# Fitting a minibinder to the helices of an XRE-family regulator

An arginine stands at the edge of this binding site, offering a charged tip for pairing and a long carbon stem to lean on. Beside it runs a strip of mostly hydrophobic helical surface, with a loop at the far end. The target is an XRE-family helix-turn-helix transcriptional regulator from Alphaproteobacteria, and the binder is a 63-residue miniprotein. All structures and binding effects here are computed, and only experiments could confirm them.

Target: MSLKAELGRAIRHHRERTGLTQLQLGEAIGRSLQAVGNIERGKSFPELETLEAIAHALDTPVREFFPREDPKSEDAMERILARVTALSPGEREWLDAVLAAILRRPEAQRRIS

Starting binder: MTEAEEERVYERVVAQYPNASPEQRSLRRLAFRLVVLFAGPDATEEELAARFERAIRVIERDQ

The two are predicted to dock like this:
């Protein structure tokens, strides 16, 4: 399964758990029903802004769209890395920005000032 | 684990694999973010280092 397909499945899963239709999610994030459907079917990567809007609308942190079963998931990591090496430079830059944002989620006490 | 502790692991491991091309450096950074994400907040530095070394082997398999 491609990286786009895996992300799209995770987004659909969380949307369904929240009880929103694709249309309602689209309205909440300012995108068409078709754009949401394309993302969920793995036809496109959402831009970082869109992914963050989806996370907000579903009340779900972006990181929940990615697997966390890492002690038992060495094969999953290896498969994902293989897919990453097949991405274009632009797609790699997109993914880097997304992952960086996920890993730097701010909490109030993490700010110095 | 803090961002500073994670960065220490990154720097320690990549020092063992010198002469990375710009593309390899980019892929290593991306791979490391995935390793940190999959390992979760409770991973030790040793666990991260071991997983990241494996990830480098995967992304540079055609060396």
């Amino acid at each position: 399964m491609s990286l786009k397909a895996e992300l799209g499945r995770a987004i659909r899963h969380h949307r369904e758990r929240t009880g929103l239709t694709q249309l309602q999610l689209g309205e909440a994030i300012g995108r068409s029903l078709q754009a949401v459907g394309n993302i969920e079917r793995g036809k496109s990567f959402p831009e970082l802004e869109t992914l963050e809007a989806i996370a907000h609308a579903l009340d779900t942190p972006v990181r929940e769209f990615f697997p966390r079963e890492d002690p038992k998931s060495e094969d999953a990591m290896e498969r994902i890395l293989a897919r990453v090496t097949a991405l274009s430079p632009g797609e790699r830059e997109w993914l880097d920005a997304v992952l960086a944002a996920i890993l730097r989620r701010p909490e109030a006490q993490r700010r110095i000032s | 684990m803090t961002e500073a502790e994670e960065e220490r692991v990154y720097e320690r491991v990549v020092a063992q694999y010198p002469n990375a091309s710009p593309e390899q450096r980019s892929l290593r950074r991306l791979a490391f973010r995935l390793v940190v994400l999959f390992a979760g907040p409770d991973a030790t530095e040793e666990e991260l280092a071991a997983r990241f070394e494996r990830a480098i082997r995967v992304i540079e398999r055609d060396q």

That arginine is the target's R92, and it forms a salt bridge with the binder's E23. The binder's second helix continues along the target, with L30 against V84 and L95, while its third helix lies over E74, E78 and L81. Each trial swaps binder residues in the parent sequence, meaning the best design so far.

## Helix 2 and its neighbors

The first trial, L30->I + R33->L, leaves predicted binding about the same. Isoleucine touches the same target residues as leucine did: V84, R92, L95 and D96. L33 stays against the target's L99 and L103 but loses A100 and the salt bridge to D96. Neither swap is kept.

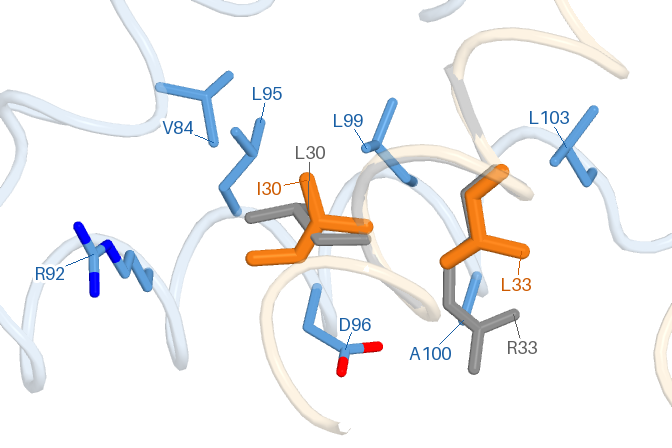
L30->I + R33->L beside the target's V84, R92, D96, L99 and L103, with old side chains in gray, new ones in orange and target residues in blue. Each close-up shows one of several predicted models, with close polar atoms joined by dashes; the text counts only contacts that most of the models share.

With N19->D + S26->A, predicted binding is again essentially unchanged. Neither position, one in a binder loop and the other on helix 2, makes lasting contact with the target before or after. The binder's L34 loses touch with the target's M77, at no evident cost. The parent sequence stands.

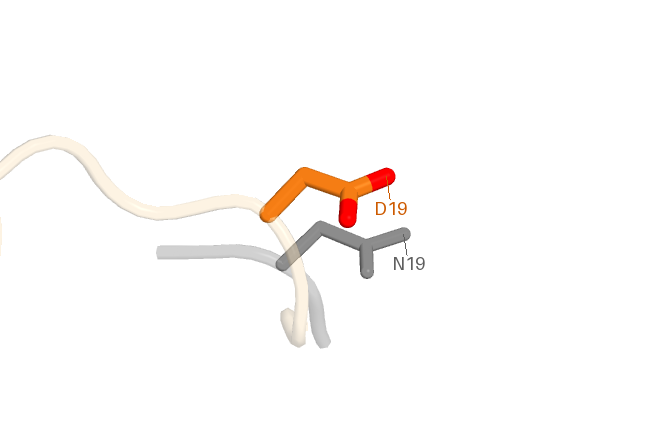
N19->D, with no target residue near enough to be drawn.

Next comes S26->Q + V58->I, and predicted binding is stronger. Where serine had no steady partner, the longer glutamine donates a hydrogen bond to the backbone of the target's P89 and rests against R92. On helix 3, I58 meets the target's E78 and L81 as valine did, with slightly more hydrocarbon. Either swap could be responsible, and both enter the parent sequence.

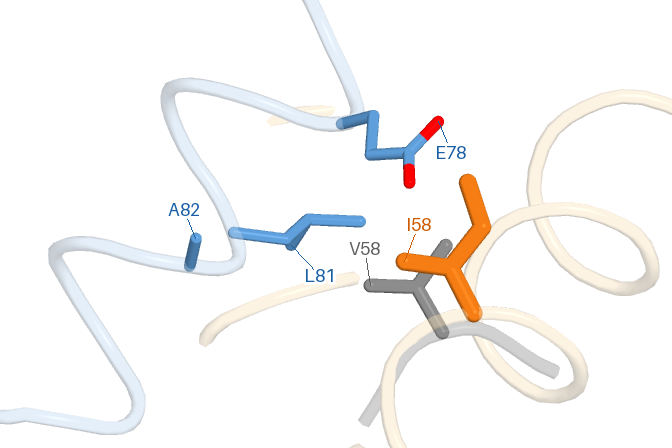
V58->I beside the target's E78, L81 and A82.

R33->L on its own makes little difference to predicted binding. Leucine again gives up the target's D96 and A100 while holding L99 and L103, and the binder's F38 picks up the target's E69. The salt bridge seems dispensable, perhaps because surrounding water competes for its charges. R33 stays.

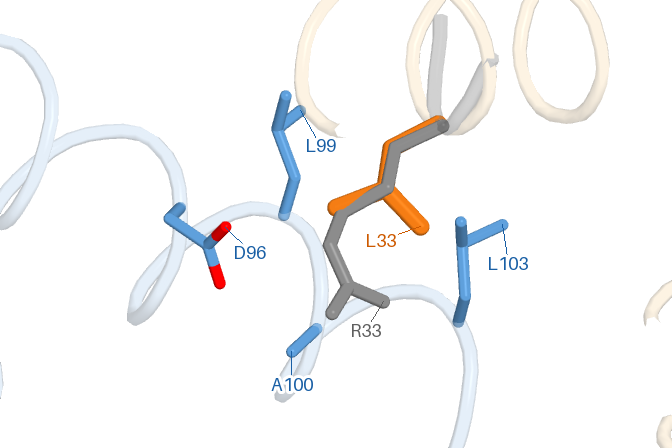
R33->L next to the target's D96, L99, A100 and L103.

## Facing the target's L81 and V84

A31->L makes predicted binding much weaker. Alanine only grazes the target's L81, whereas leucine presses on both L81 and V84, and new contacts appear with E69 and M77. However, the binder's E23 loses its salt bridge to R92, Q26 leaves R92, and L27 leaves T85. The larger side chain probably props the helix away from that end of the site.

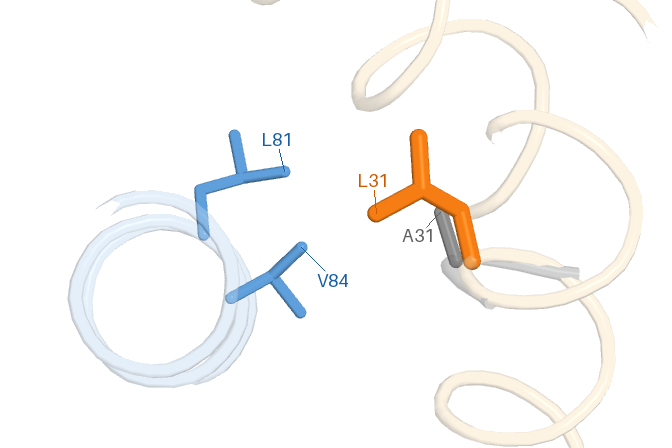
A31->L facing the target's L81 and V84.

Predicted binding is also far weaker with L30->Y. Leucine sits among the target's V84, R92, L95 and D96, but with tyrosine the binder has no reliable placement, so there are no new contacts to read. A rigid ring may be too large for a space that accepts leucine or isoleucine.

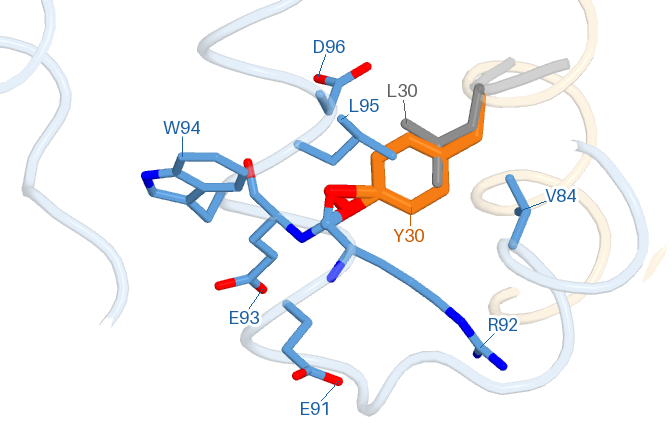
L30->Y with the target's V84, R92, L95 and D96.

The pair L30->Y + L34->V gives much weaker predicted binding too. L34 normally lies against the target's I80 and L99. A smaller neighbor might in principle make room for tyrosine, yet the complex remains uncertain. Since tyrosine alone already does this, the trial says little about valine.

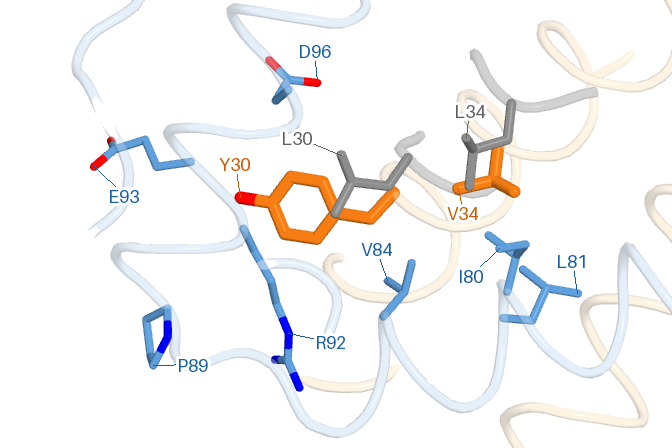
L30->Y + L34->V near the target's I80, V84, R92 and D96.

For A31->N, predicted binding is far weaker. Asparagine leans on the target's L81, the binder's I58 loses that same residue, and its R54 gains a salt bridge to the target's E78. Burying an amide against leucine may carry a penalty, but size is the simpler explanation: both replacements at position 31, polar and hydrophobic, are larger than alanine. A31 is retained.

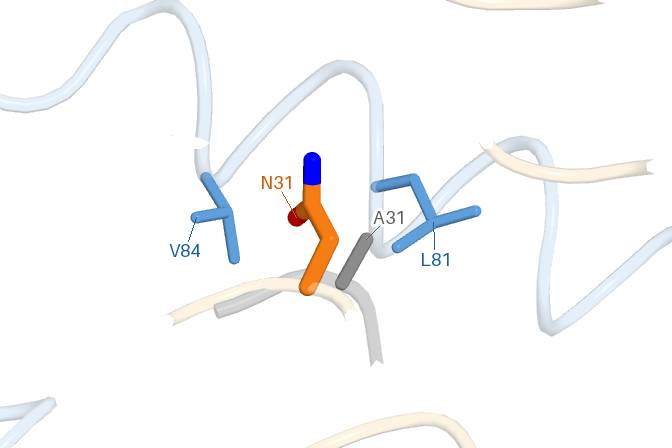
A31->N opposite the target's L81 and V84.

## The end of helix 2 and the target's loop

V36->A + F38->R results in weaker predicted binding. Alanine still reaches the target's L103. Phenylalanine covered the target's P67, M77 and I80; arginine keeps only M77 of these and adds a hydrogen bond to the backbone of D70. That bond may be poor compensation for lost hydrophobic cover, though the two swaps cannot be judged separately.

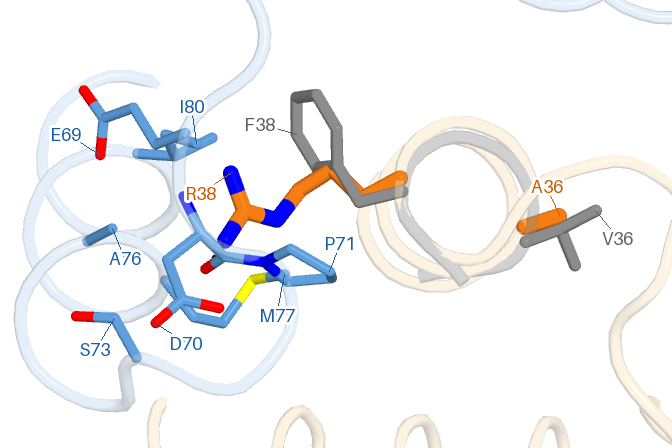
V36->A + F38->R, with the target's D70, P71, M77 and I80.

Predicted binding is weaker for L37->Y. Leucine lies between the target's R63 and L103, while tyrosine keeps L103 and exchanges R63 for I102. The ring may fit less comfortably, but the contacts alone do not explain the drop.

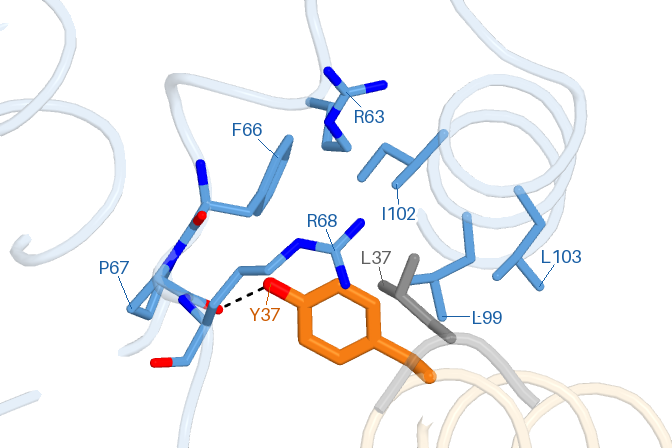
L37->Y among the target's R63, L99, I102 and L103.

With A39->L, predicted binding is stronger. Alanine had no consistent target contact, and leucine just brushes P71 in the target's loop. Nearby, the binder's F38 trades the target's M77 for E69 and its R51 settles against M77, while L27 loses T85. So light a touch on proline hardly explains the gain, and the neighboring shifts may contribute. L39 joins the parent sequence.

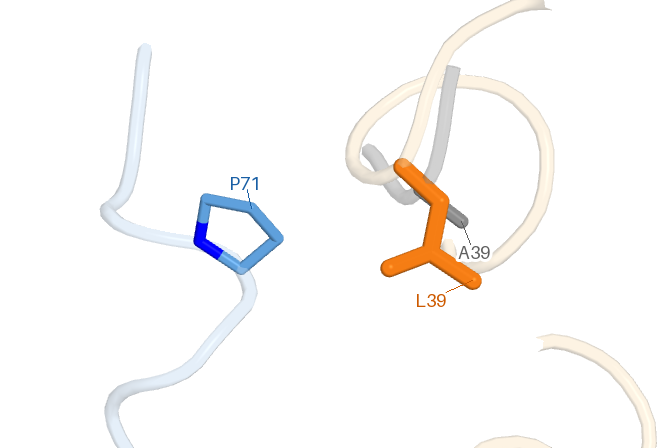
A39->L beside the target's P71.

## Around R92 and along the hydrophobic strip

Q26->Y leads to much weaker predicted binding. Glutamine rests on the target's R92, but the tyrosine variant finds no dependable binding position. Serine, alanine and glutamine have all been accommodated here, which suggests that the ring is too bulky.

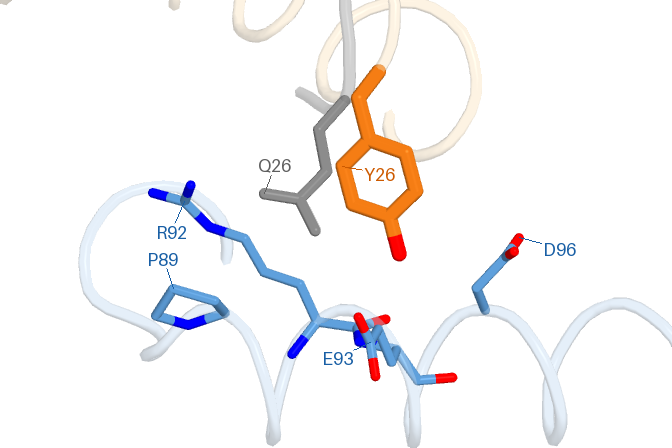
Q26->Y near the target's P89, R92, E93 and D96.

On helix 3, I59->V makes predicted binding weaker. Valine keeps isoleucine's contact with the target's L81 and adds T85, while the binder's L27 regains T85 and its R54 meets E74. These additions do not account for the result. Possibly the shorter side chain fills the space beside L81 less well.

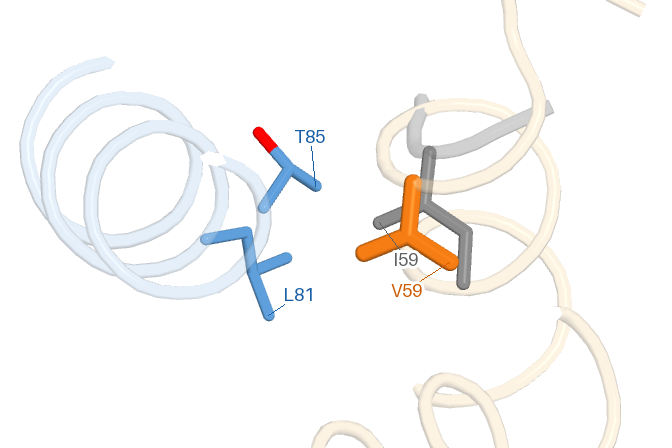
I59->V against the target's L81 and T85.

Predicted binding is far weaker after L34->Y + L37->H. In the parent sequence, L34 touches the target's L99, and L37 touches R63 and L103. With rings bearing polar groups at both positions, the binder cannot be placed with confidence. Crowding or buried polarity could be the cause, and neither swap can be singled out.

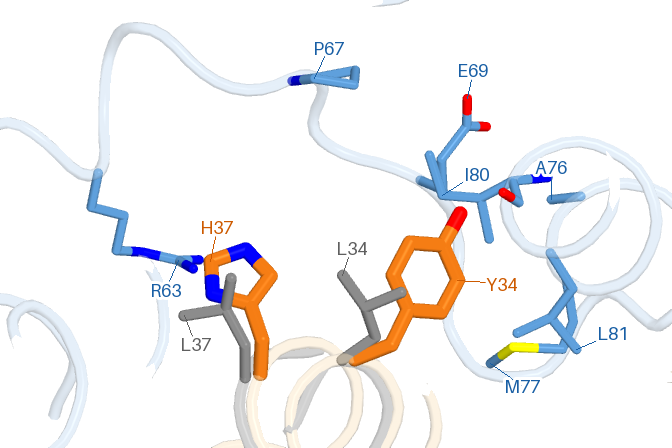
L34->Y + L37->H laid onto the earlier design's pose, with the target's R63, P67, M77 and I80.

E23->W also yields much weaker predicted binding. Tryptophan lies against the target's T85 and R92 but cannot replace glutamate's salt bridge. The binder's Q26 gains a hydrogen bond to R92 and its L39 closes on P71, while L27 loses R92 and R51 loses M77. The missing charge, the added bulk or both may be to blame.

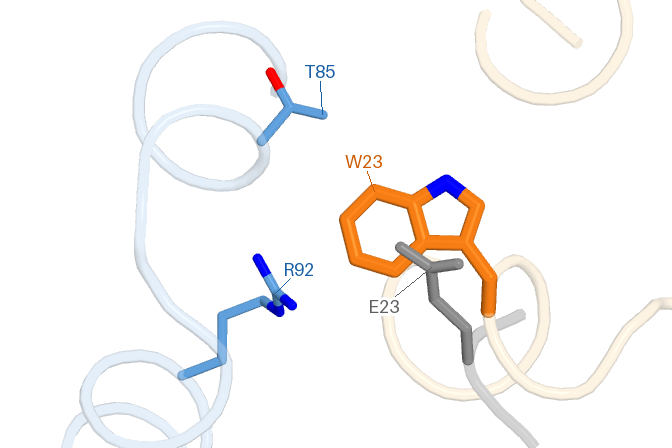
E23->W beside the target's T85 and R92.

For L30->F, predicted binding is far weaker. Leucine's fit among the target's V84, R92, L95 and D96 gives way to an uncertain complex. Phenylalanine lacks tyrosine's hydroxyl yet behaves the same way, pointing to the ring itself as the likely obstacle.

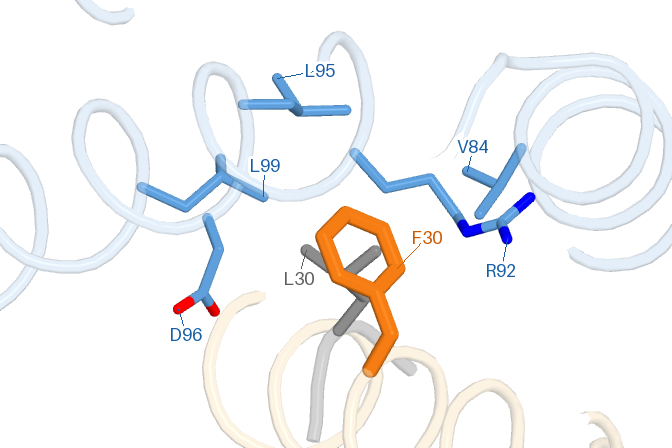
L30->F among the target's V84, R92, L95, D96 and L99.

## Helix 3 beside the target's loop

R51->M gives stronger predicted binding. Arginine hydrogen-bonded to the backbone of the target's P71 and S73 and touched M77; methionine instead nestles against P71 and K72. The binder's F38 recovers M77, L39 sits more firmly on P71, and L27 returns to T85. A flexible, uncharged side chain may let this corner close more snugly, and it removes a positive charge near the target's K72. The swap is kept.

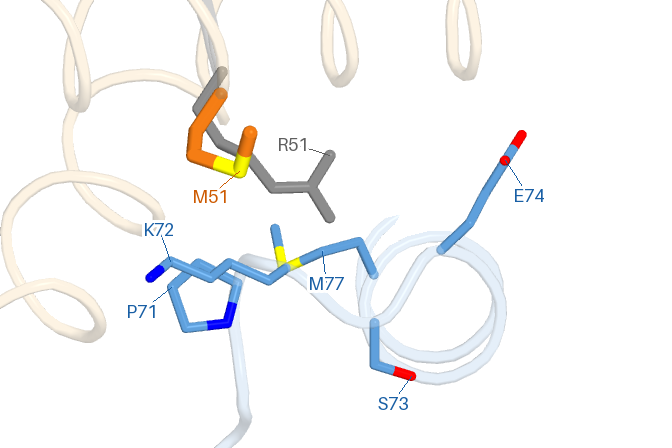
R51->M with the target's P71, K72, S73 and M77.

## The interface as a whole

The best design carries S26->Q + V58->I + A39->L + R51->M. Its predicted binding is much stronger than the starting binder's, and its interface is modelled with confidence.

Final binder: MTEAEEERVYERVVAQYPNASPEQRQLRRLAFRLVVLFLGPDATEEELAAMFERAIRIIERDQ

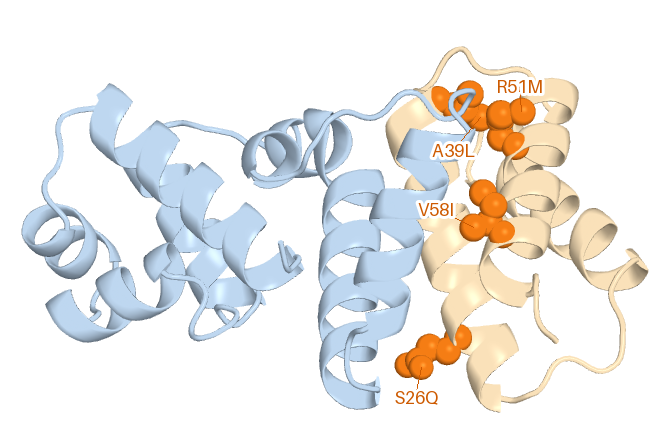
The final complex, with the target in pale blue, the binder in pale orange and side chains that differ from the start as orange spheres.

Around the target's R92, the predictions favor the binder's E23 for a salt bridge and Q26 for reaching the P89 backbone, although Q26 arrived together with I58. Along the hydrophobic strip, they favor a leucine-sized aliphatic residue at 30, a small alanine at 31, and keeping L27, L34 and L37. Position 33 accepts either arginine or leucine against the target's L99 and L103.

Near the target's P71 and M77, the predictions favor a hydrophobic cluster of F38, L39 and M51. On helix 3, isoleucines at 58 and 59 cover the target's L81, flanked by R54 bonding to the K72 backbone and R61 pairing with E78. The changes to avoid, by these predictions, are aromatic rings at 23, 26, 30 and 37, larger side chains at 31, and a shorter one at 59.